# Nanobody substitutions against a bacterial anti-sigma factor antagonist

Target, a bacterial anti-sigma factor antagonist: MKTTFKEEEKNFVMYFEGRLDTAASAEVEKSMAPLYECSGHDIILDCTALEYISSSGLRLFLGLLKAAKPKGSHVYLRNMNEDLRQVFAMTGFINLFEFI

Starting nanobody: EVQLLESGGGEVQPGGSLRLSCAASGFTISGYTMSWYRQAPGKQREWVSTIADDGFEAYAESVKGRFTISRDNAKNTLYLQMSSLRAEDTAVYYCAAVDIDLALALYRAGGPFTYWGQGTLVTVKP

Predicted starting complex, target first:
């Protein structure tokens, strides 16, 4: 599981590559720390290379969403594949997130 | 045996308010993602609002600013406070519950992942 952080003009962008399983979640949580300083930026979670997400991974994304809301920052899930969108649909998360 | 029972529906004038309740039995709602959906006559069921197990709330654009979702874990009950009601809000309202961990485990087995209530009718008079 690999993450890459990039700051753009109006967005923080994090790229997720591989499997965000339970074993990876602690390390990914640490790498997500820059996203929590999001006031003045929106957040893009780029899922182009994301292959799998566990319940622990879903909760990391939800925790970020909860933190971003009072700061006025929107969170977008970019390029999520159909299999993973099905996971979001079946867990009820599809309606909480904005997909681009 | 899991049950969700909606109540609080009825007739209301435009601009009026209603509070829907969804009482759960057979499980504890505190670990669940809880949602409201609605279905108007002749239309597909549509999402209204969700409250996640950590308390994050989301709303459909059509109800944002008018409806408030909440839960009382001690009473094992989900609520939907509806205000500024319009004719377009006329529908049967359903509550739904999903345990994220159980849904992911059951997804591969093909089992059910969402519990649904029977619905409560809201009619906003023209």

The site was largely helical. The nanobody's CDR2 lay against target Leu62, Leu65 and Leu96 and the basic residues Arg59, Lys66 and Lys69, while CDR3 covered the surface around target Ser55, Met90, Thr91 and Phe93. Numbering is sequential along each chain and follows no antibody scheme. All structures and binding effects were model predictions, and experiments might show something different.

## The CDR2 edge and the CDR3 face

The first round, Asp54→Met in CDR2, was predicted to be tolerated, with no real gain. Methionine kept the backbone hydrogen bond to target Lys66, which needs no particular side chain, but lost the contact with target Leu62. The starting design remained the baseline.

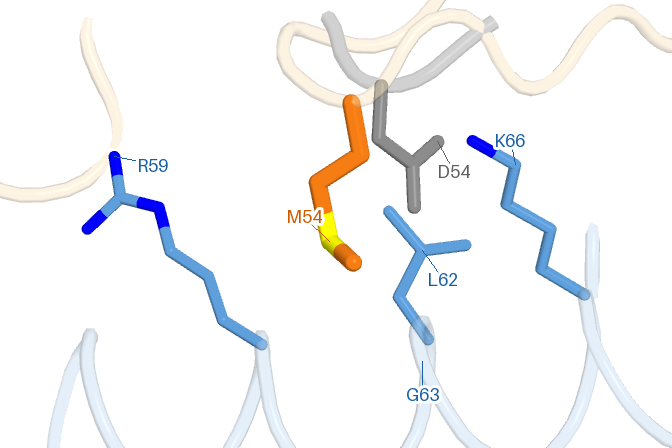
Asp54→Met beside target Arg59, Leu62 and Lys66, with the old side chain gray, the new one orange and target residues blue. Here and below, any dashes link polar atoms that lie close in one sampled model; the text goes by what most predictions agree on, which may be fewer bonds.

Thr33→Asn in CDR1 with Tyr107→Arg in CDR3 gave a poorer predicted binder. Asn33 gained a hydrogen bond to the target's Thr91 backbone. Arg107 stayed on target Met90, exchanged Gln86 for Val87 and formed a salt bridge with Asp83. These apparently favorable contacts did not explain the decline.

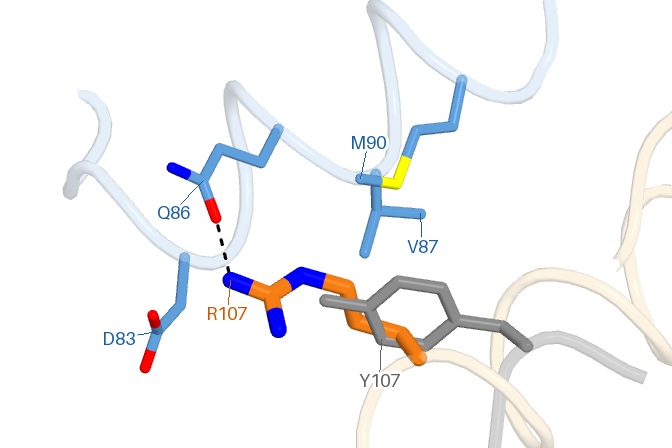
Tyr107→Arg with target Asp83, Gln86, Val87 and Met90.

With Thr33→Ile and Asp101→Thr, the modelled interface deteriorated. Ile33 rested more fully on target Phe93, but Thr101 in CDR3 lost the aspartate's salt bridge to target Arg59 and only grazed Ser55, its former hydrogen-bond partner. Removing that charge was a plausible cost, although the binder's Asp54 also lost its backbone hydrogen bond.

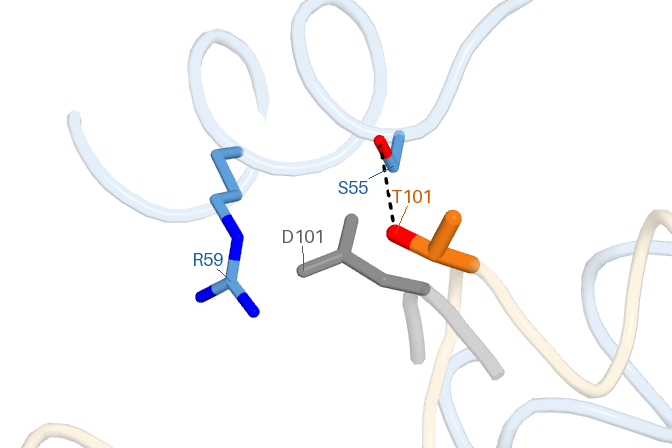
Asp101→Thr with target Ser55 and Arg59.

Leu104→Ile in CDR3 made no appreciable difference in silico and was not kept. Isoleucine preserved leucine's contacts with target Ser55, Leu58, Val87 and Thr91 and added Ser54, suggesting that either aliphatic shape suited this patch.

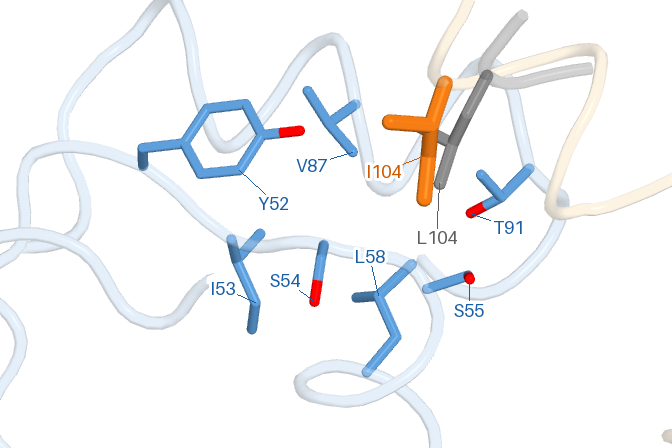
Leu104→Ile among target Ser54, Ser55, Leu58, Val87 and Thr91.

## Around target Thr91 and Gly92

Val98→Tyr in CDR3 improved the modelled interface and entered the baseline. Valine had touched only target Thr91, whereas the longer aromatic side chain also reached the loop residue Gly92. Glycine leaves backbone exposed for a flat ring to cover, which may explain the gain. Elsewhere, binder Glu57 acquired a backbone hydrogen bond to target Lys69, and binder Asp101 lost its salt bridge.

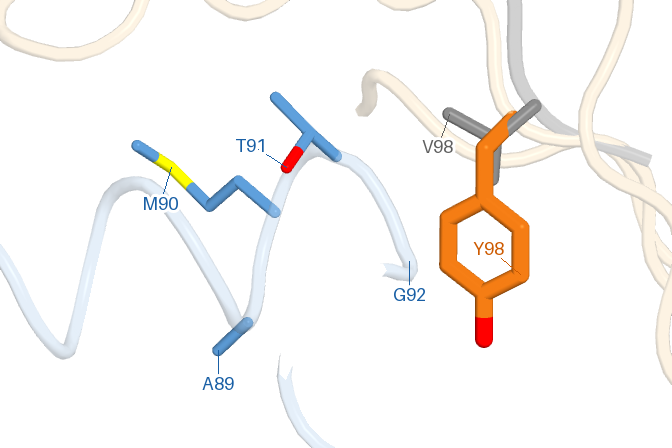
Val98→Tyr with target Ala89, Met90, Thr91 and Gly92.

Asp54→Met returned alongside Ala103→Val, and the pair was predicted to be severely damaging. The complex could not be modelled reliably, so the new contacts were unknown. Ala103 in CDR3 had sat against target Met90 and Thr91. Because Met54 alone had been tolerated on the earlier baseline, crowding by the branched valine was the likelier cause.

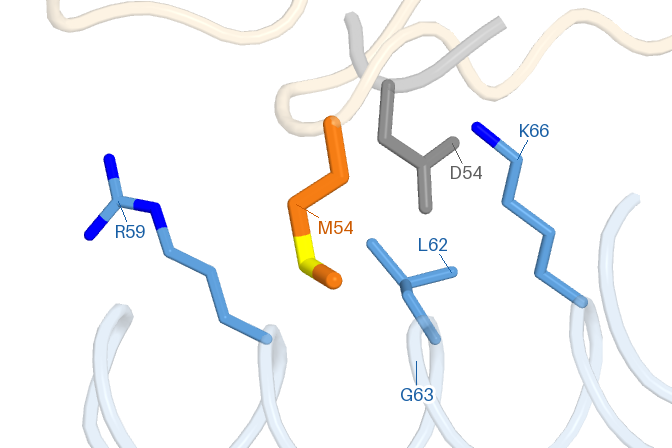
Asp54→Met with target Arg59, Leu62, Gly63 and Lys66.

The combination of Tyr98→His and Leu104→His underperformed in silico. His98 still covered target Thr91 and Gly92. His104 left target Ser55 and Thr91, stayed on Val87, and reached Tyr52 and the Ile53 backbone, where it made a hydrogen bond. That bond may not have repaid placing a polar ring on a partly hydrophobic patch, though either histidine could have contributed.

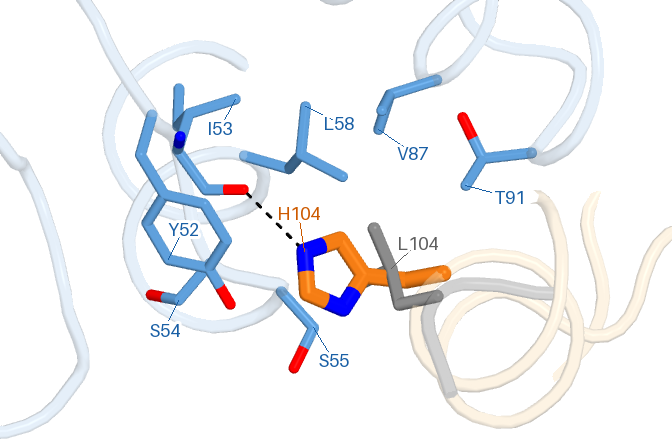
Leu104→His with target Tyr52, Ile53, Ser55, Val87 and Thr91.

## The target's leucine patch and Met90

Thr50→Leu with Ala58→Asp, both in CDR2, produced a far poorer predicted binder, with no dependable placement on the target. Both original residues were small and touched target Leu96. Extra bulk or a carboxylate beside that leucine could each have disrupted the fit.

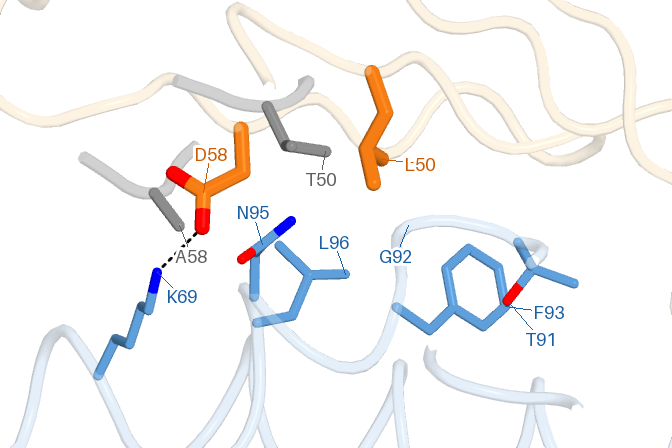
Thr50→Leu and Ala58→Asp near target Phe93, Asn95 and Leu96.

Phe113→Tyr in CDR3 left the modelled interaction about as strong as before, and the baseline stood. Either ring lay against target Met90, so the added hydroxyl appeared to matter little.

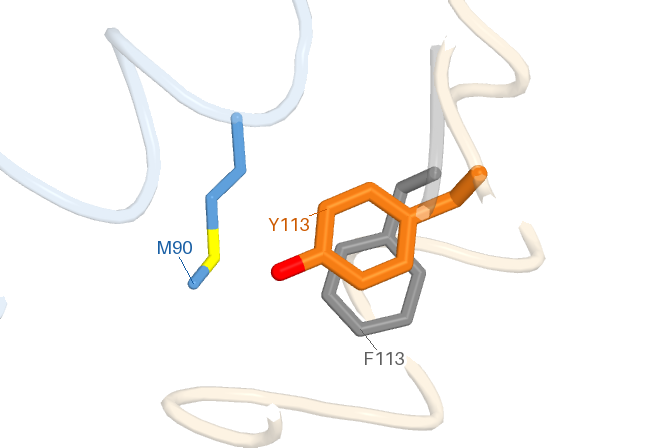
Phe113→Tyr beside target Met90.

After Phe56→Ile and Tyr98→Met, the modelled interaction became much weaker. Phe56 in CDR2 had spanned target Leu62, Leu65, Lys66, Lys69 and Leu96, but isoleucine reached only Leu62 and Lys66. Met98 held target Thr91 while trading Gly92 for Met90. The reduced hydrophobic coverage probably mattered, but both rings were removed together.

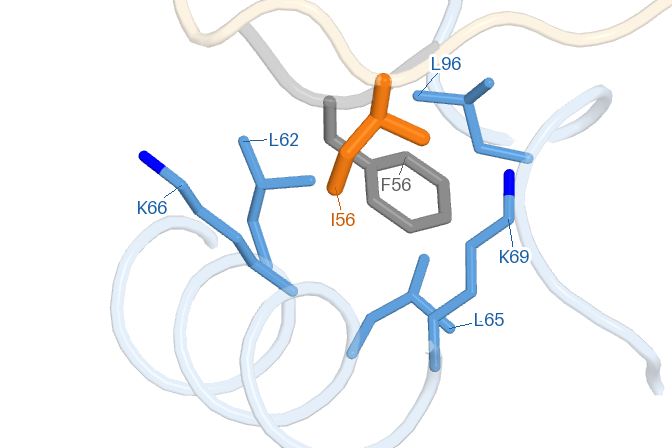
Phe56→Ile among target Leu62, Leu65, Lys66, Lys69 and Leu96.

The round pairing Asp54→Glu with Phe56→Arg underperformed badly in silico and yielded no trustworthy complex. Arginine would have put a positive charge where the phenyl ring had lain among target leucines and lysines, plausibly both spoiling the packing and adding repulsion.

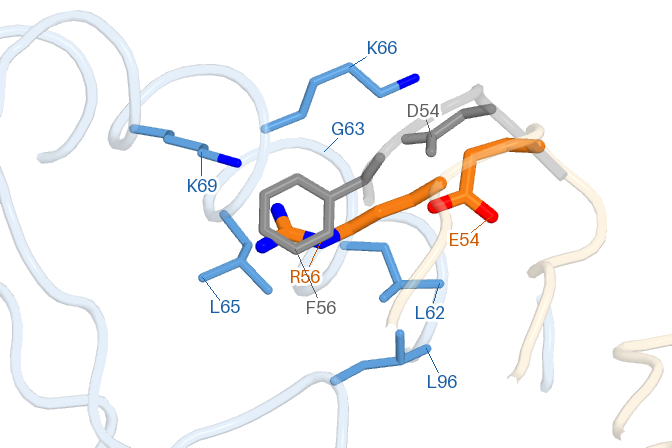
Phe56→Arg and Asp54→Glu with target Leu62, Leu65, Lys66, Lys69 and Leu96.

Ala52→Thr in CDR2 with Leu102→Arg in CDR3 was predicted to be advantageous, and both were carried forward. Thr52 met target Leu62 as alanine had, perhaps filling the space better, while neither residue at binder position 102 made a lasting contact. Nearby, binder Asp54 gave up target Leu62 and replaced its backbone hydrogen bond to Lys66 with a salt bridge. Neither substitution could be credited alone.

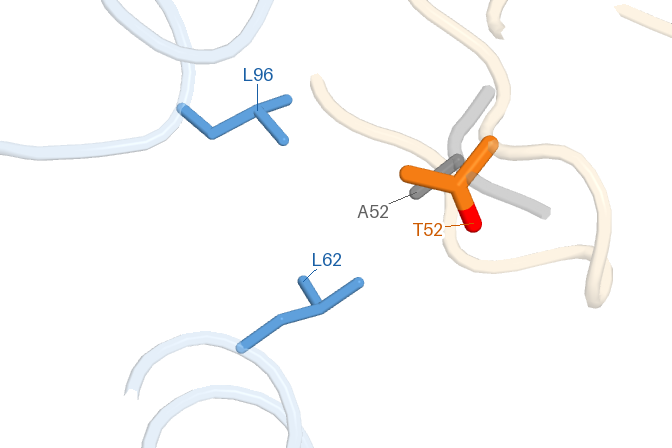
Ala52→Thr with target Leu62 and Leu96.

## The CDR3 flank and the target's basic rim

The modelled interface deteriorated sharply with Tyr98→Leu and Leu104→Tyr. Leu98 retained target Thr91 but lost Gly92. Leu104 had touched target Ser55 and Val87; tyrosine spread across Tyr52, Ile53, Ser54, Leu58 and Val87 and hydrogen-bonded to the Ile53 backbone. That broader footprint did not rescue the pair.

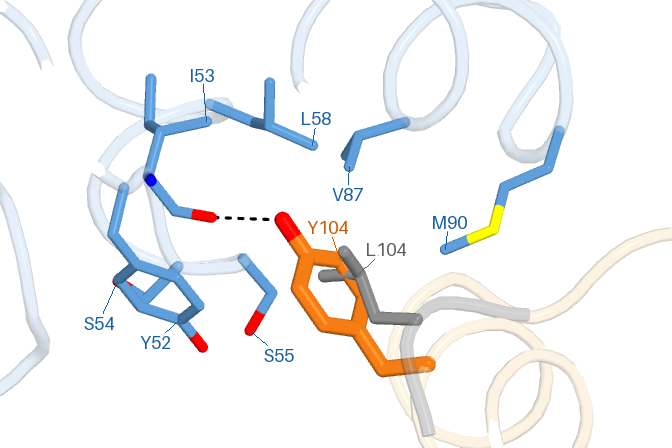
Leu104→Tyr with target Tyr52, Ile53, Ser54, Leu58 and Val87.

Gly55→Asp with Phe113→Tyr was predicted to be tolerated, leaving the baseline unchanged. Position 55 in CDR2 had no persistent target partner before or after. Tyr113 settled against target Met90, which phenylalanine only brushed in this baseline, without a net benefit.

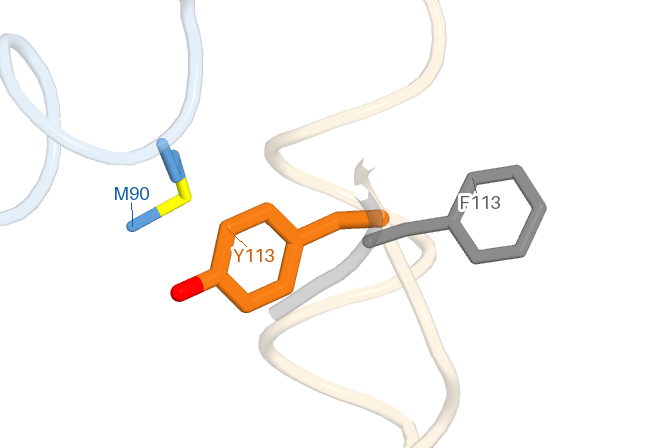
Phe113→Tyr with target Met90.

Asp54→Glu combined with Arg108→Phe weakened the modelled interaction. The longer glutamate kept the salt bridge to target Lys66 and added one to Arg59, whereas Phe108 in CDR3 lost the arginine's contact with target Tyr52. That loss may have outweighed the extra charge pairing, or glutamate may itself have fitted less well.

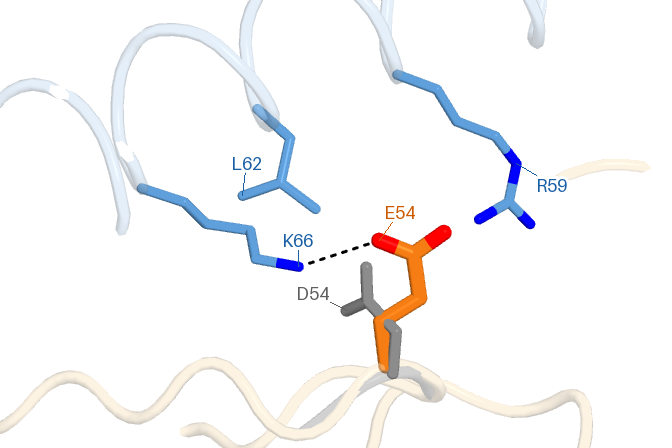
Asp54→Glu with target Arg59, Leu62 and Lys66.

Phe56→Asp and Pro112→Tyr together made a much poorer predicted binder, whose position on the target was uncertain. A short, charged aspartate could hardly replace a phenyl ring on the target leucines, even with lysines nearby. Replacing Pro112, which had touched target Met90, may also have altered the shape of CDR3.

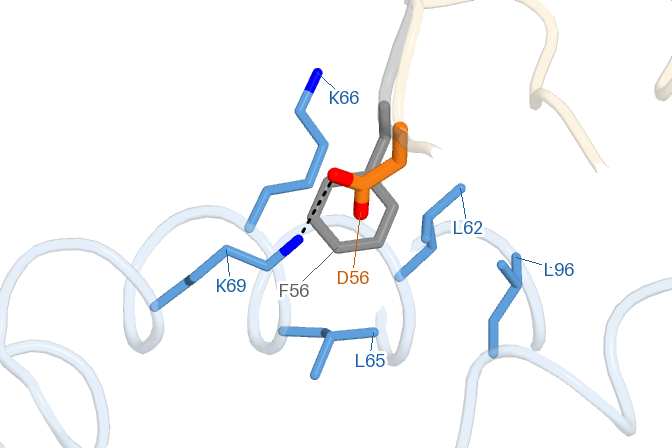
Phe56→Asp among target Leu62, Leu65, Lys66, Lys69 and Leu96.

## CDR1 and CDR3 over target Met90 to Gly92

Asp99→Asn with Phe113→Tyr outperformed the baseline in silico, and both CDR3 substitutions were retained. Asn99 lightly touched target Thr91, where aspartate had made no stable contact, and Tyr113 again lay on target Met90. Binder Thr33 gained a hydrogen bond to the target's Thr91 backbone, while binder Leu104 left target Val87. Since Tyr113 had been neutral earlier, removing the charge at position 99 was the likelier contributor, though it was never tested alone.

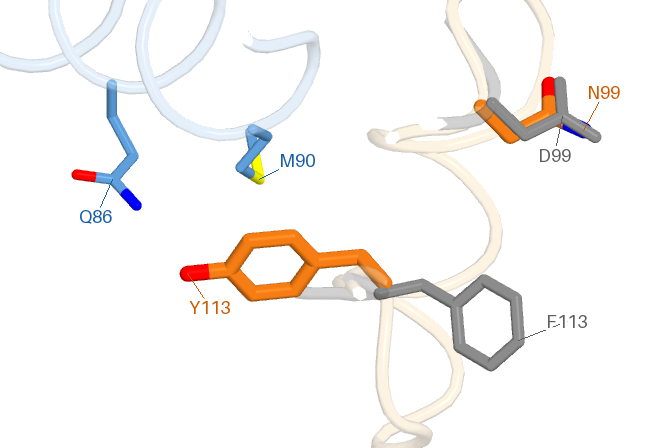
Phe113→Tyr and Asp99→Asn with target Gln86 and Met90.

Thr33→Pro with Thr52→Val was predicted to be damaging. Proline, which has no hydrogen-bond donor, lost the bond to target Thr91 and the contact with Gly92. Val52 still met target Leu62. Binder Asp101 also lost its links to target Ser55 and Arg59, so the cost may have been spread over several polar contacts.

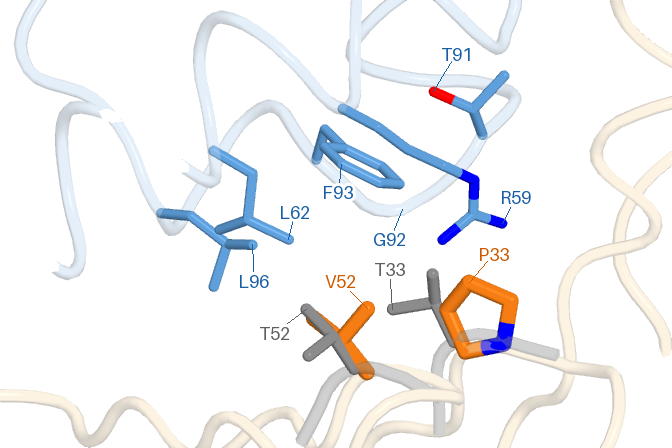
Thr52→Val and Thr33→Pro with target Leu62, Thr91, Gly92 and Phe93.

Tyr98→Leu and Leu104→Tyr, repeated on the newer baseline, made the modelled interaction weaker. This time Tyr104 simply touched target Met90, as Leu104 did in that baseline. Leu98 again fell short of target Gly92, and binder Thr33 lost its hold on target Thr91 and Gly92, suggesting that Tyr98 helped organize this corner.

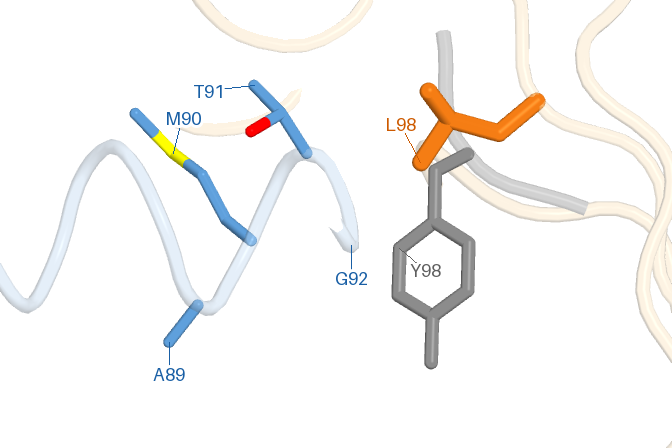
Tyr98→Leu with target Met90, Thr91 and Gly92.

## The whole interface

The best design carried Ala52→Thr, Val98→Tyr, Asp99→Asn, Leu102→Arg and Phe113→Tyr. It was a far better predicted binder than the start, with a confidently modelled interface.

Final nanobody: EVQLLESGGGEVQPGGSLRLSCAASGFTISGYTMSWYRQAPGKQREWVSTITDDGFEAYAESVKGRFTISRDNAKNTLYLQMSSLRAEDTAVYYCAAYNIDRALALYRAGGPYTYWGQGTLVTVKP

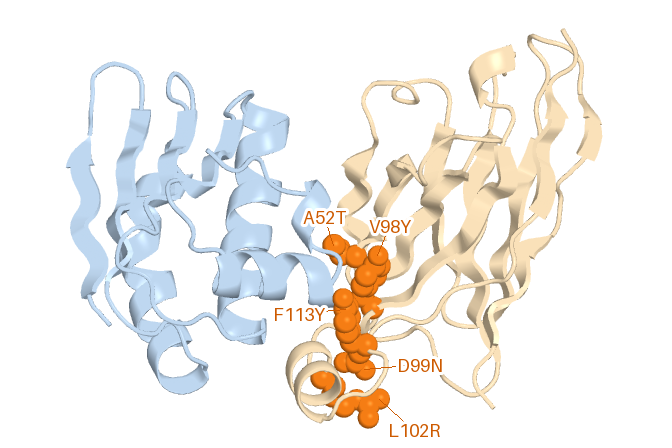
The final complex, with the target pale blue, the binder pale orange and side chains that differ from the start as orange spheres.

The predictions favored aromatic rings at two places: binder Phe56 across the target's leucine patch, and binder Tyr98 over target Thr91 and Gly92, beside a hydrogen bond from binder Thr33. Compact side chains at binder positions 50, 52 and 58 suited target Leu62 and Leu96, with framework Trp47 against target Asn95. Acidic residues matched the basic rim, binder Asp53 and Asp101 pairing with target Arg59 and binder Asp54 with target Lys66. Around target Met90, the preferred binder offered a small Ala103, an aliphatic Leu104 and rings at 107 and 113, with a neutral Asn99 near target Thr91.

The models disfavored designs that replaced Phe56 or Tyr98, added bulk at binder positions 50 or 103, put charge at 58, removed it at 101, or placed a polar ring at 104. Those warnings all came from paired substitutions, so each position's share remained uncertain. An extra hydrogen bond or salt bridge was no guarantee of a better predicted binder.